# Computed mutation steps for an antibody Fv against a bacterial nuclear transport factor 2 family protein

The target is a nuclear transport factor 2 family protein from Bacteria; the sequence shown may be one domain of it.

Target sequence: MIENDADEIGRFMADDWTIVGSDGSIGDKATFLGLVRSETLTHDVMESGDFNVRVYGDSAVVTSHGVSGGKYQGQPFREVERVSCVFVRQGGEWKCVLTHLSRIATSAPPNS

Starting antibody, heavy and light chains, each numbered sequentially from its first residue: VH: EVQLVESGGGLVQPGGSLRLSCAASGYTFTSGYINWVRQAPGKGLEWVGDIYPKDGETNYNQNFKDRFTISRDKSKNTAYLQMNSLRAEDTAVYYCARFGGDRRVGEYKAYWGQGTLVTVSS VL: DIQMTQSPSSLSASVGDRVTITCRASESLNFLGTNLLNWFQQKPGKAPKLLIYSASTLQSGVPSRFSGSGSGTDFTLTISSLQPEDFATYYCHQNLKPPWAFGQGTKVEIK

Predicted structure:
Amino acid sequence: MIENDADEIGRFMADDWTIVGSDGSIGDKATFLGLVRSETLTHDVMESGDFNVRVYGDSAVVTSHGVSGGKYQGQPFREVERVSCVFVRQGGEWKCVLTHLSRIATSAPPNS
Amino acid sequence: EVQLVESGGGLVQPGGSLRLSCAASGYTFTSGYINWVRQAPGKGLEWVGDIYPKDGETNYNQNFKDRFTISRDKSKNTAYLQMNSLRAEDTAVYYCARFGGDRRVGEYKAYWGQGTLVTVSS
Amino acid sequence: DIQMTQSPSSLSASVGDRVTITCRASESLNFLGTNLLNWFQQKPGKAPKLLIYSASTLQSGVPSRFSGSGSGTDFTLTISSLQPEDFATYYCHQNLKPPWAFGQGTKVEIK
């Protein structure tokens, strides 16, 4: 089970980081850290893999496969997503400036 | 049982100082913000500021940030509101509160103390 | 900073009336499919009590005559049939990001 560690999450985000959800909603760093710190958003599963990293000088684009689950405003969730991140080098460190989530659709058998 | 208990209110003269305490119990103190919210007589709720007890980071309503300081002592599960240069308009009931998910019951919750009265009067 | 505006500031109604209170946020409270808005009830001399979270989800133990609706920037609290115990002041509260904020409150008086 992954702990809700706002300090670790915030360390790799740039001050102007944004996240685009699969529903097209956009949050900033203050929004996301506030939800995590208040435990309005909690995770009990957070896994990633299938990393592809492309570096272009002082920028990088990372895509991955993510599985997340937990509770959001008390409601359980489980999501499987394609995750894209853009990193830039700032002051000798790589900081994420953008995270974009795209829900991976799953097939269900047709009901007969 | 989650409880928040304010203390330290009382009568103080204009220009004076007062420190309020918010003792928390029944949950992990470092999980979630502790908020200070005040209510002047006959007026609405006014958010004063908060603290994240794990690292001590604070946010303030800009109207108060020059005179009020929020802190905590993790060993006592207690948050503090230090109020300086008090004015008559600071007379209010001061609440501490926690808003957020409660992992113990799996639901979004709001926990409030009963409030402590601060009266600033000459 | 997100500003919260309630309307009306006060109202008088009779037992059994339908009461509607509105709340507007200065920016959208929708994030990741949820509207991060709370409604609180406060009776004189008491701490506030959470009625509704996520704009429309009733807290456990809240009577079904209370409902919440709206999204984005515009939200509504409705009491379908006002009861004598509903005489109170109601506040909306944005739960999207710090600095947090309340609306100025709506006092509901039984006439």

All structures and effects described here come from computation on modelled interfaces; none has been measured in an experiment.

## Step 1: heavy Y33R + heavy G100K

Heavy Y33, in CDR-H1, packs on G34, R37 and S38 of the target. Heavy G100, in CDR-H3, makes only marginal contact with target S38, E39 and T40. This step replaces both with long, positively charged side chains.

Predicted affinity decreases sharply, and the best design so far remains the starting one. In the model, heavy K100 packs on target E39, but heavy R33 loses G34 and lies close to the like-charged R37. Repulsion there probably contributes, although the paired mutations cannot be separated. Backbone hydrogen bonds from heavy G32, G101 and G106 to the target also disappear.

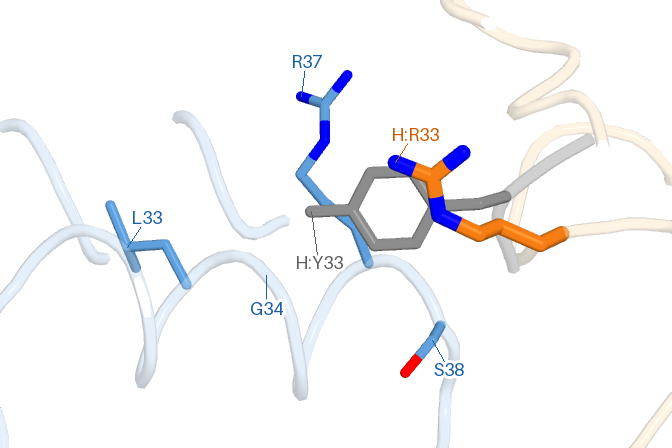
Close-up of heavy Y33R with target residues L33, G34, R37 and S38; the old side chain is gray, the new one orange and the target blue. Dashes in these pictures mark polar contacts in a single prediction; only those that persist from model to model count as bonds in the text.

## Step 2: heavy Y52K

Heavy Y52 sits in CDR-H2, where its aromatic ring packs on target R37. The single mutation here exchanges that ring for a flexible, positively charged chain.

The calculation strongly disfavors it, so tyrosine stays. The model does not settle on a reliable placement for heavy K52, and no new contacts can be read from it. A likely reason is that lysine gives up the aromatic surface and brings a second positive charge towards R37.

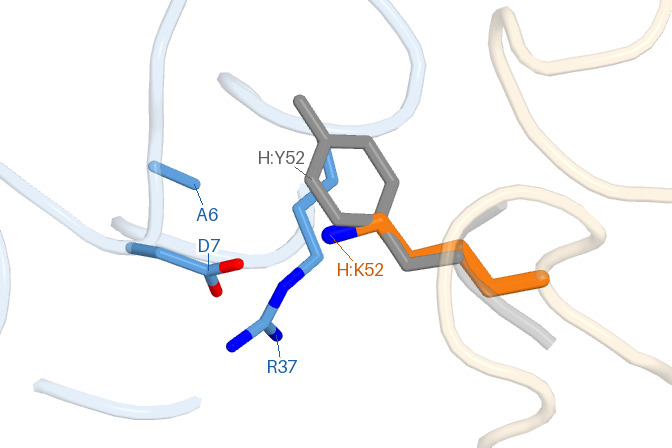
Close-up of heavy Y52K with target residues A6, D7 and R37.

## Step 3: heavy R103H

Heavy R103, in CDR-H3, packs on target E39. Histidine is shorter and carries less positive charge, if any, near neutral pH.

Predicted affinity is essentially unchanged, and the mutation is not carried forward. Heavy H103 has no lasting contact with the target. The arginine's packing on E39 therefore seems to contribute little in this version of the interface.

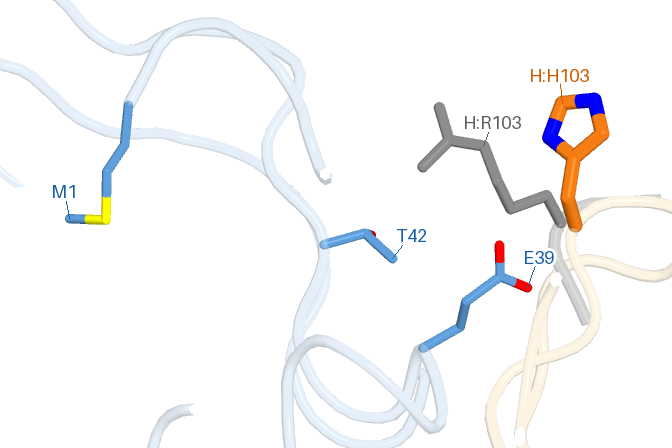
Close-up of heavy R103H with target residues M1, E39 and T42.

## Step 4: heavy D55H + light F31Y

Heavy D55, in CDR-H2, forms a salt bridge with target R37. Light F31, in CDR-L1, packs on target I19, I26, G27, T31 and L35, while its backbone hydrogen-bonds to Y72. One mutation removes an acid; the other adds a hydroxyl to a ring in largely hydrophobic surroundings.

The pair is expected to reduce affinity and is set aside. Heavy H55 hydrogen-bonds to target D7 and R37, without the former salt bridge. Light Y31 gains side-chain hydrogen bonds to the backbone of target D28 and F32, yet no longer packs on I19 or I26. Putting a polar group into a largely hydrophobic site may cost more than those bonds return, but the loss could equally come from position 55.

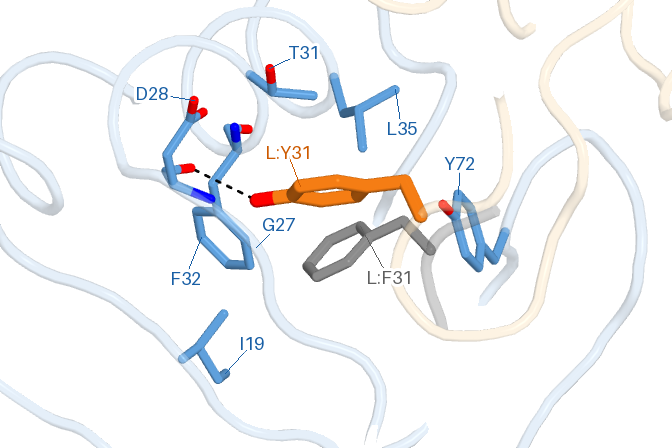
Close-up of light F31Y with target residues I19, G27, D28, T31, F32, L35 and Y72.

## Step 5: heavy Y52G + heavy E57V

Both residues belong to CDR-H2 and both meet target R37: heavy Y52 by packing, heavy E57 through a salt bridge. Glycine removes the first side chain entirely, and valine replaces the second with a small hydrophobic one.

This combination is disfavored by the calculation, leaving the best design so far as it was. Heavy G52 no longer engages the target in any lasting way. Heavy V57 still packs on R37 but cannot pair with its charge. Less contact and less charge pairing around R37 fit the result, with the share of each mutation unknown.

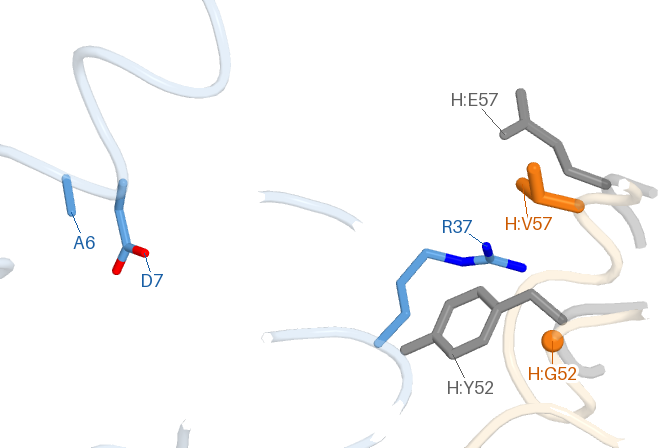
Close-up of heavy Y52G and heavy E57V with target residues A6, D7 and R37.

## Step 6: heavy Y33W + light S54N

Heavy Y33 again packs on target G34, R37 and S38, and here it becomes the larger tryptophan. Light S54, in CDR-L2, hydrogen-bonds to target Q73 and becomes asparagine, which is also polar but longer.

Predicted affinity falls by a large margin, and neither mutation is kept. Neither new side chain has a placement the model can support, so the contacts do not explain the drop. Tryptophan's extra bulk may be hard to fit at position 33, but this remains a guess.

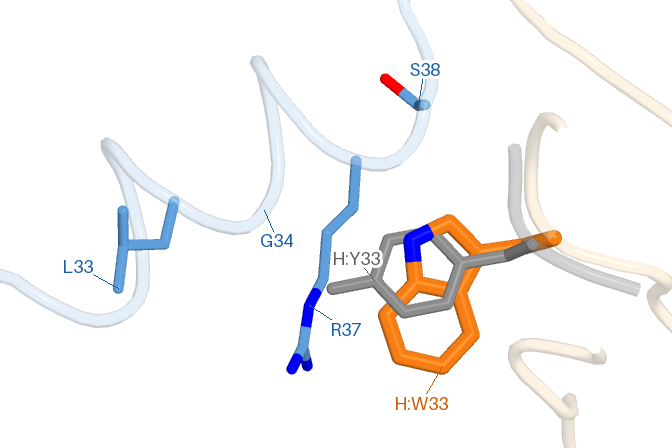
Close-up of heavy Y33W with target residues L33, G34, R37 and S38.

## Step 7: light L32E

Light L32, in CDR-L1, packs on target Y72, and its backbone hydrogen-bonds to S25. The mutation puts a negative charge in place of a hydrophobic side chain.

The calculation disfavors the change, and leucine is retained. Light E32 keeps both earlier contacts and adds a side-chain hydrogen bond to target S25, but it also sits close to D23, another acid. Repulsion between the two is the likeliest cost. Elsewhere, the salt bridge from heavy E57 to R37 is lost.

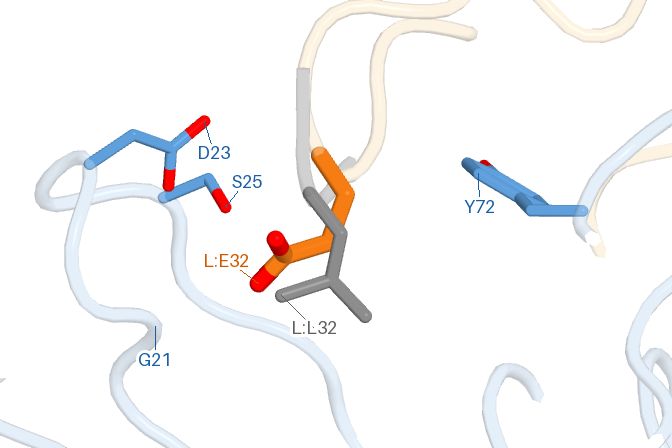
Close-up of light L32E with target residues G21, D23, S25 and Y72.

## Step 8: light L32P + light L96F

Light L32 has the same role as before, packing on target Y72 with a backbone hydrogen bond to S25. Light L96, in CDR-L3, packs on target T31. Proline is more rigid than leucine, and phenylalanine is larger.

Together they are expected to reduce affinity, so the best design so far does not change. Light P32 packs on target G21 and S25, and its backbone now bonds to Y72 instead of S25. Light F96 keeps its packing on T31 and gains a backbone hydrogen bond there. The altered backbone pairing at position 32 may matter, but the step does not isolate it.

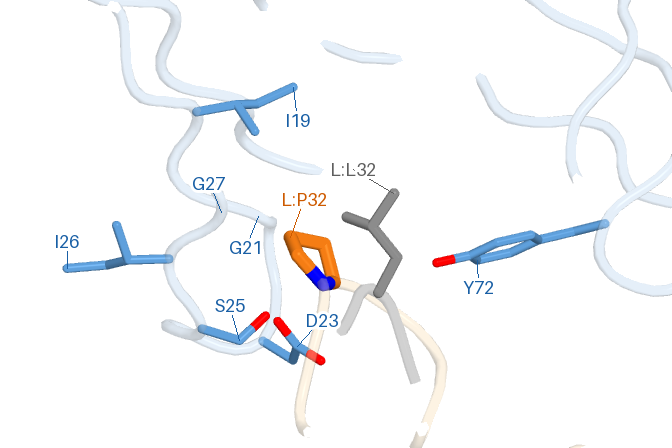
Close-up of light L32P with target residues I19, G21, D23, S25, I26, G27 and Y72.

## Step 9: heavy S31R + heavy G106D

Heavy S31, in CDR-H1, lies at the edge of target R37 and E39 with little real contact. Heavy G106, in CDR-H3, offers a backbone hydrogen bond to target K71. The mutations add a positive charge at the first position and a negative one at the second.

Predicted affinity increases, and the pair is carried forward as the new best design so far. Heavy R31 packs on target E39, while heavy D106 forms a salt bridge with K71 and packs on P76. Both additions place opposite charges near each other, a plausible source of the gain, though its division between them is unknown. The backbones of heavy R103 and V105 also bond to K71, while the salt bridge from heavy R98 to E39 is lost.

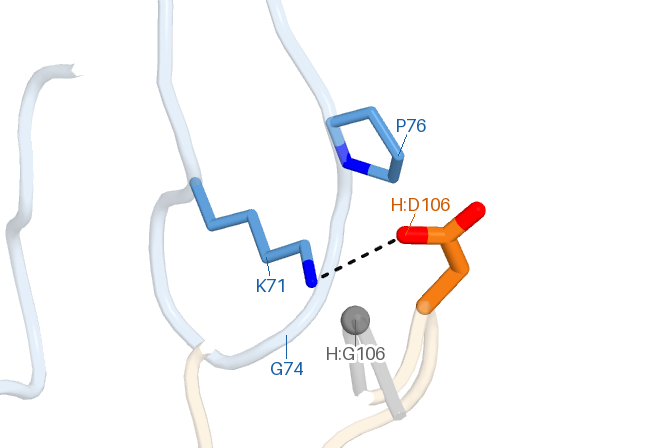
Close-up of heavy G106D with target residues K71, G74 and P76, the old binder laid onto the new pose.

## Step 10: heavy D106H + light F31M

Heavy D106 now holds its salt bridge with target K71 and its packing on P76. Light F31 packs on target G27, T31, F32 and L35, with its backbone bonded to Y72. Histidine removes the acid, and methionine swaps the ring for a flexible hydrophobic chain.

The pair is disfavored by the calculation and is not kept. Heavy H106 packs on target K71 and bonds to it through its backbone, but the salt bridge is gone. Light M31 keeps most of the phenylalanine's contacts, losing F32. The missing charge pair at K71 is a reasonable suspect, without being proven the cause.

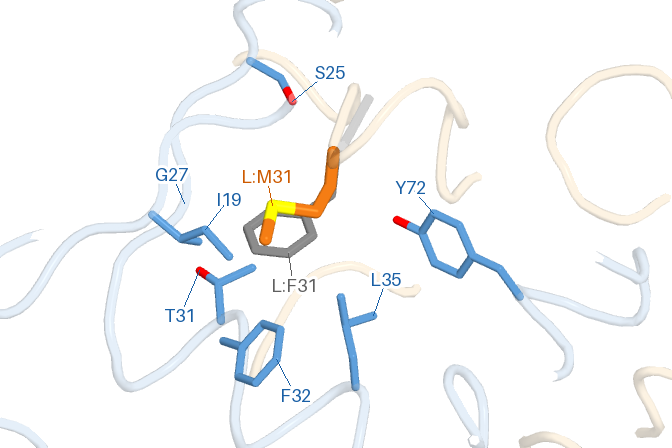
Close-up of light F31M with target residues I19, S25, G27, T31, F32, L35 and Y72.

## Step 11: heavy Y33L + heavy Y108W

Heavy Y33 packs on target R37 and S38 at this stage. Heavy Y108, in CDR-H3, packs on target Q73. Leucine is smaller than tyrosine and lacks its hydroxyl; tryptophan is a larger aromatic.

The calculation favors this pair, which becomes part of the best design so far. Heavy L33 retains both contacts. Heavy W108 packs on target T40 as well as Q73 and hydrogen-bonds to both. The broader contact of tryptophan is a likely contributor, but the two mutations are not tested apart. The gain comes even though heavy E57 loses its salt bridge with R37.

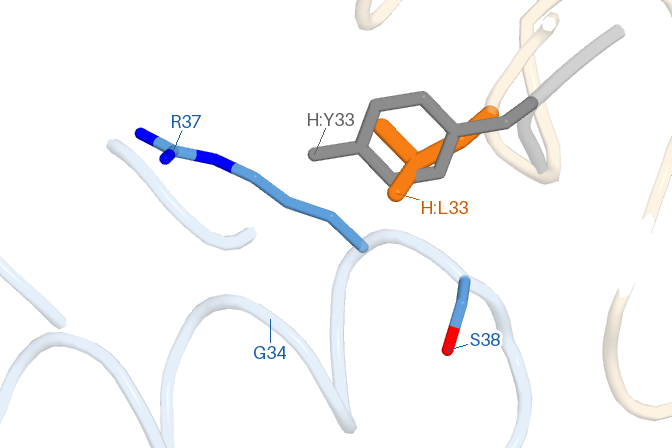
Close-up of heavy Y33L with target residues G34, R37 and S38.

## Step 12: light G33E

Light G33, in CDR-L1, has no side chain and meets the target through a backbone hydrogen bond to D23. Glutamate adds length and a negative charge beside that acid.

Predicted affinity increases, and this single mutation is carried forward. Light E33 preserves the backbone bond, packs on target D23 and reaches the target's R103 to form a salt bridge. Pairing with that arginine probably outweighs the nearby acid.

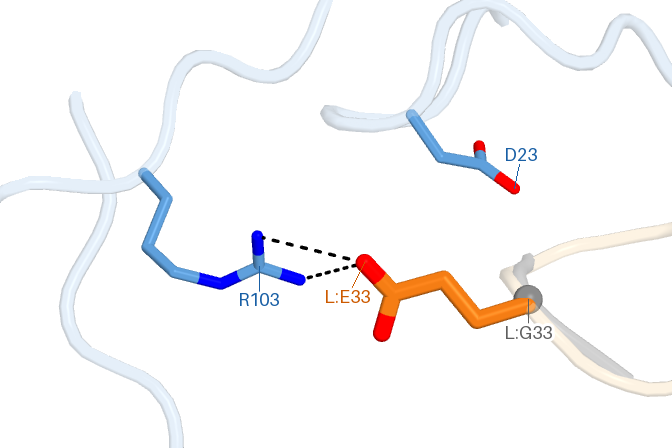
Close-up of light G33E with target residues D23 and R103.

## Step 13: heavy L33P + light L32Y

Heavy L33 packs on target R37 and S38. Light L32 packs on target Y72 and keeps its backbone hydrogen bond to S25. The mutations bring in a rigid proline and a larger, polar aromatic.

A large decrease in predicted affinity follows, and both leucines stay. Heavy P33 touches S38 but not R37. Light Y32 turns to target G21 and S22 and hydrogen-bonds to S22 and E81, giving up its packing on Y72. Lost packing on both chains is consistent with the result, but does not show which mutation dominates.

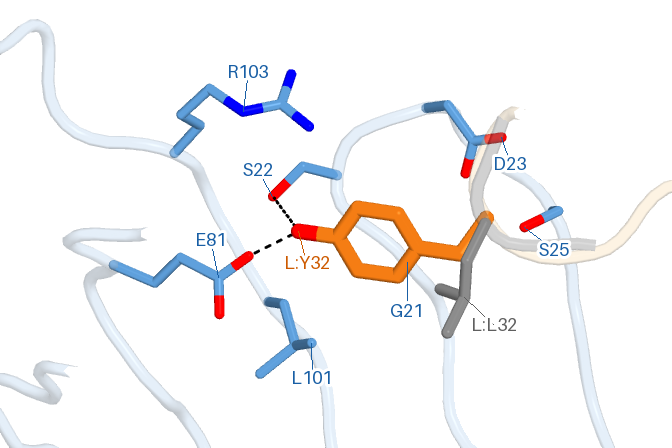
Close-up of light L32Y with target residues G21, S22, D23, S25, E81, L101 and R103.

## Step 14: heavy E107N + light T34Y

Heavy E107, in CDR-H3, only grazes target G74. Light T34, in CDR-L1, packs on target Y72 and Q73. Asparagine removes a charge, while tyrosine adds considerable bulk.

The pair is expected to reduce affinity and is dropped. Heavy N107 is as peripheral as its predecessor, and light Y34 even adds packing on target Q75. Nearby, however, light N38 loses its hydrogen bond to Q73 and light L36 its packing on Y72. The larger ring may disturb these neighbors, but the contacts give no firm explanation.

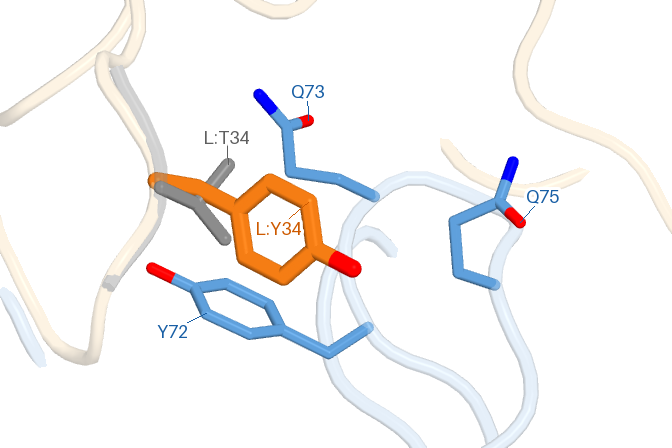
Close-up of light T34Y with target residues Y72, Q73 and Q75.

## Step 15: heavy D106Y + light N38Q

Heavy D106 pairs with target K71 and packs on P76. Light N38, in CDR-L1, hydrogen-bonds to target Q73. Tyrosine replaces the acid with a neutral ring, and glutamine lengthens the amide side chain.

Predicted affinity decreases, and neither mutation is adopted. Heavy Y106 still packs on P76 but has no salt bridge with K71, and light Q38 loses the hydrogen bond to Q73. Both losses fit the outcome, and their separate weights are unknown.

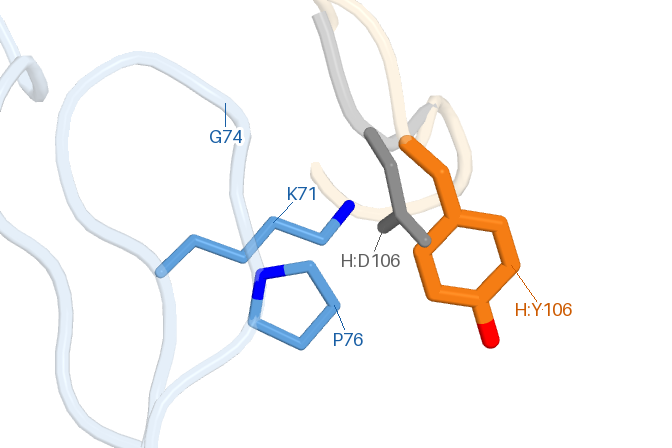
Close-up of heavy D106Y with target residues K71, G74 and P76.

## The resulting design

The best design overall is the one reached with light G33E. It carries heavy S31R, Y33L, G106D and Y108W plus light G33E, and its predicted affinity is far higher than that of the starting antibody.

Final antibody, heavy and light chains: VH: EVQLVESGGGLVQPGGSLRLSCAASGYTFTRGLINWVRQAPGKGLEWVGDIYPKDGETNYNQNFKDRFTISRDKSKNTAYLQMNSLRAEDTAVYYCARFGGDRRVDEWKAYWGQGTLVTVSS VL: DIQMTQSPSSLSASVGDRVTITCRASESLNFLETNLLNWFQQKPGKAPKLLIYSASTLQSGVPSRFSGSGSGTDFTLTISSLQPEDFATYYCHQNLKPPWAFGQGTKVEIK

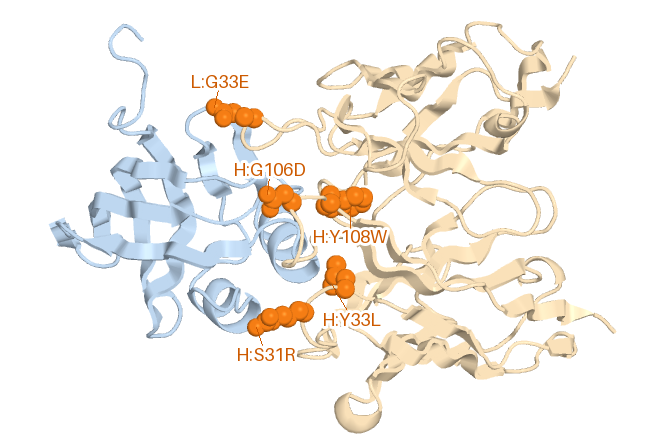
The whole final complex, with the target in pale blue, the binder in pale orange and the side chains that differ from the start as orange spheres.

## What this target wants from a binder

The predictions favor matching the target's charges. Its R37 calls for an aromatic side chain at heavy 52, where lysine alone is strongly disfavored, and for an acid at heavy 55. Heavy E57 is less certain, since its salt bridge is absent after one favorable step. Target K71 suits an acid at heavy 106; histidine and tyrosine there both accompany losses, though always with a second mutation. The clearest single gain is glutamate at light 33, which reaches the target's R103.

Heavy 33 favors an uncharged side chain of moderate size that packs on R37 and S38. Leucine and tyrosine serve, whereas arginine, tryptophan and proline all appear in strongly disfavored pairs. At heavy 108, tryptophan looks useful against T40 and Q73, but its gain is shared with leucine at 33.

On the light chain, phenylalanine at 31 and leucine at 32 are the safest choices for the hydrophobic contacts. An acid at 32 is disfavored on its own, close to target D23, even though one at 33 is favored. Threonine at 34 and asparagine at 38 are best left alone around Q73, a lesson that rests only on paired mutations.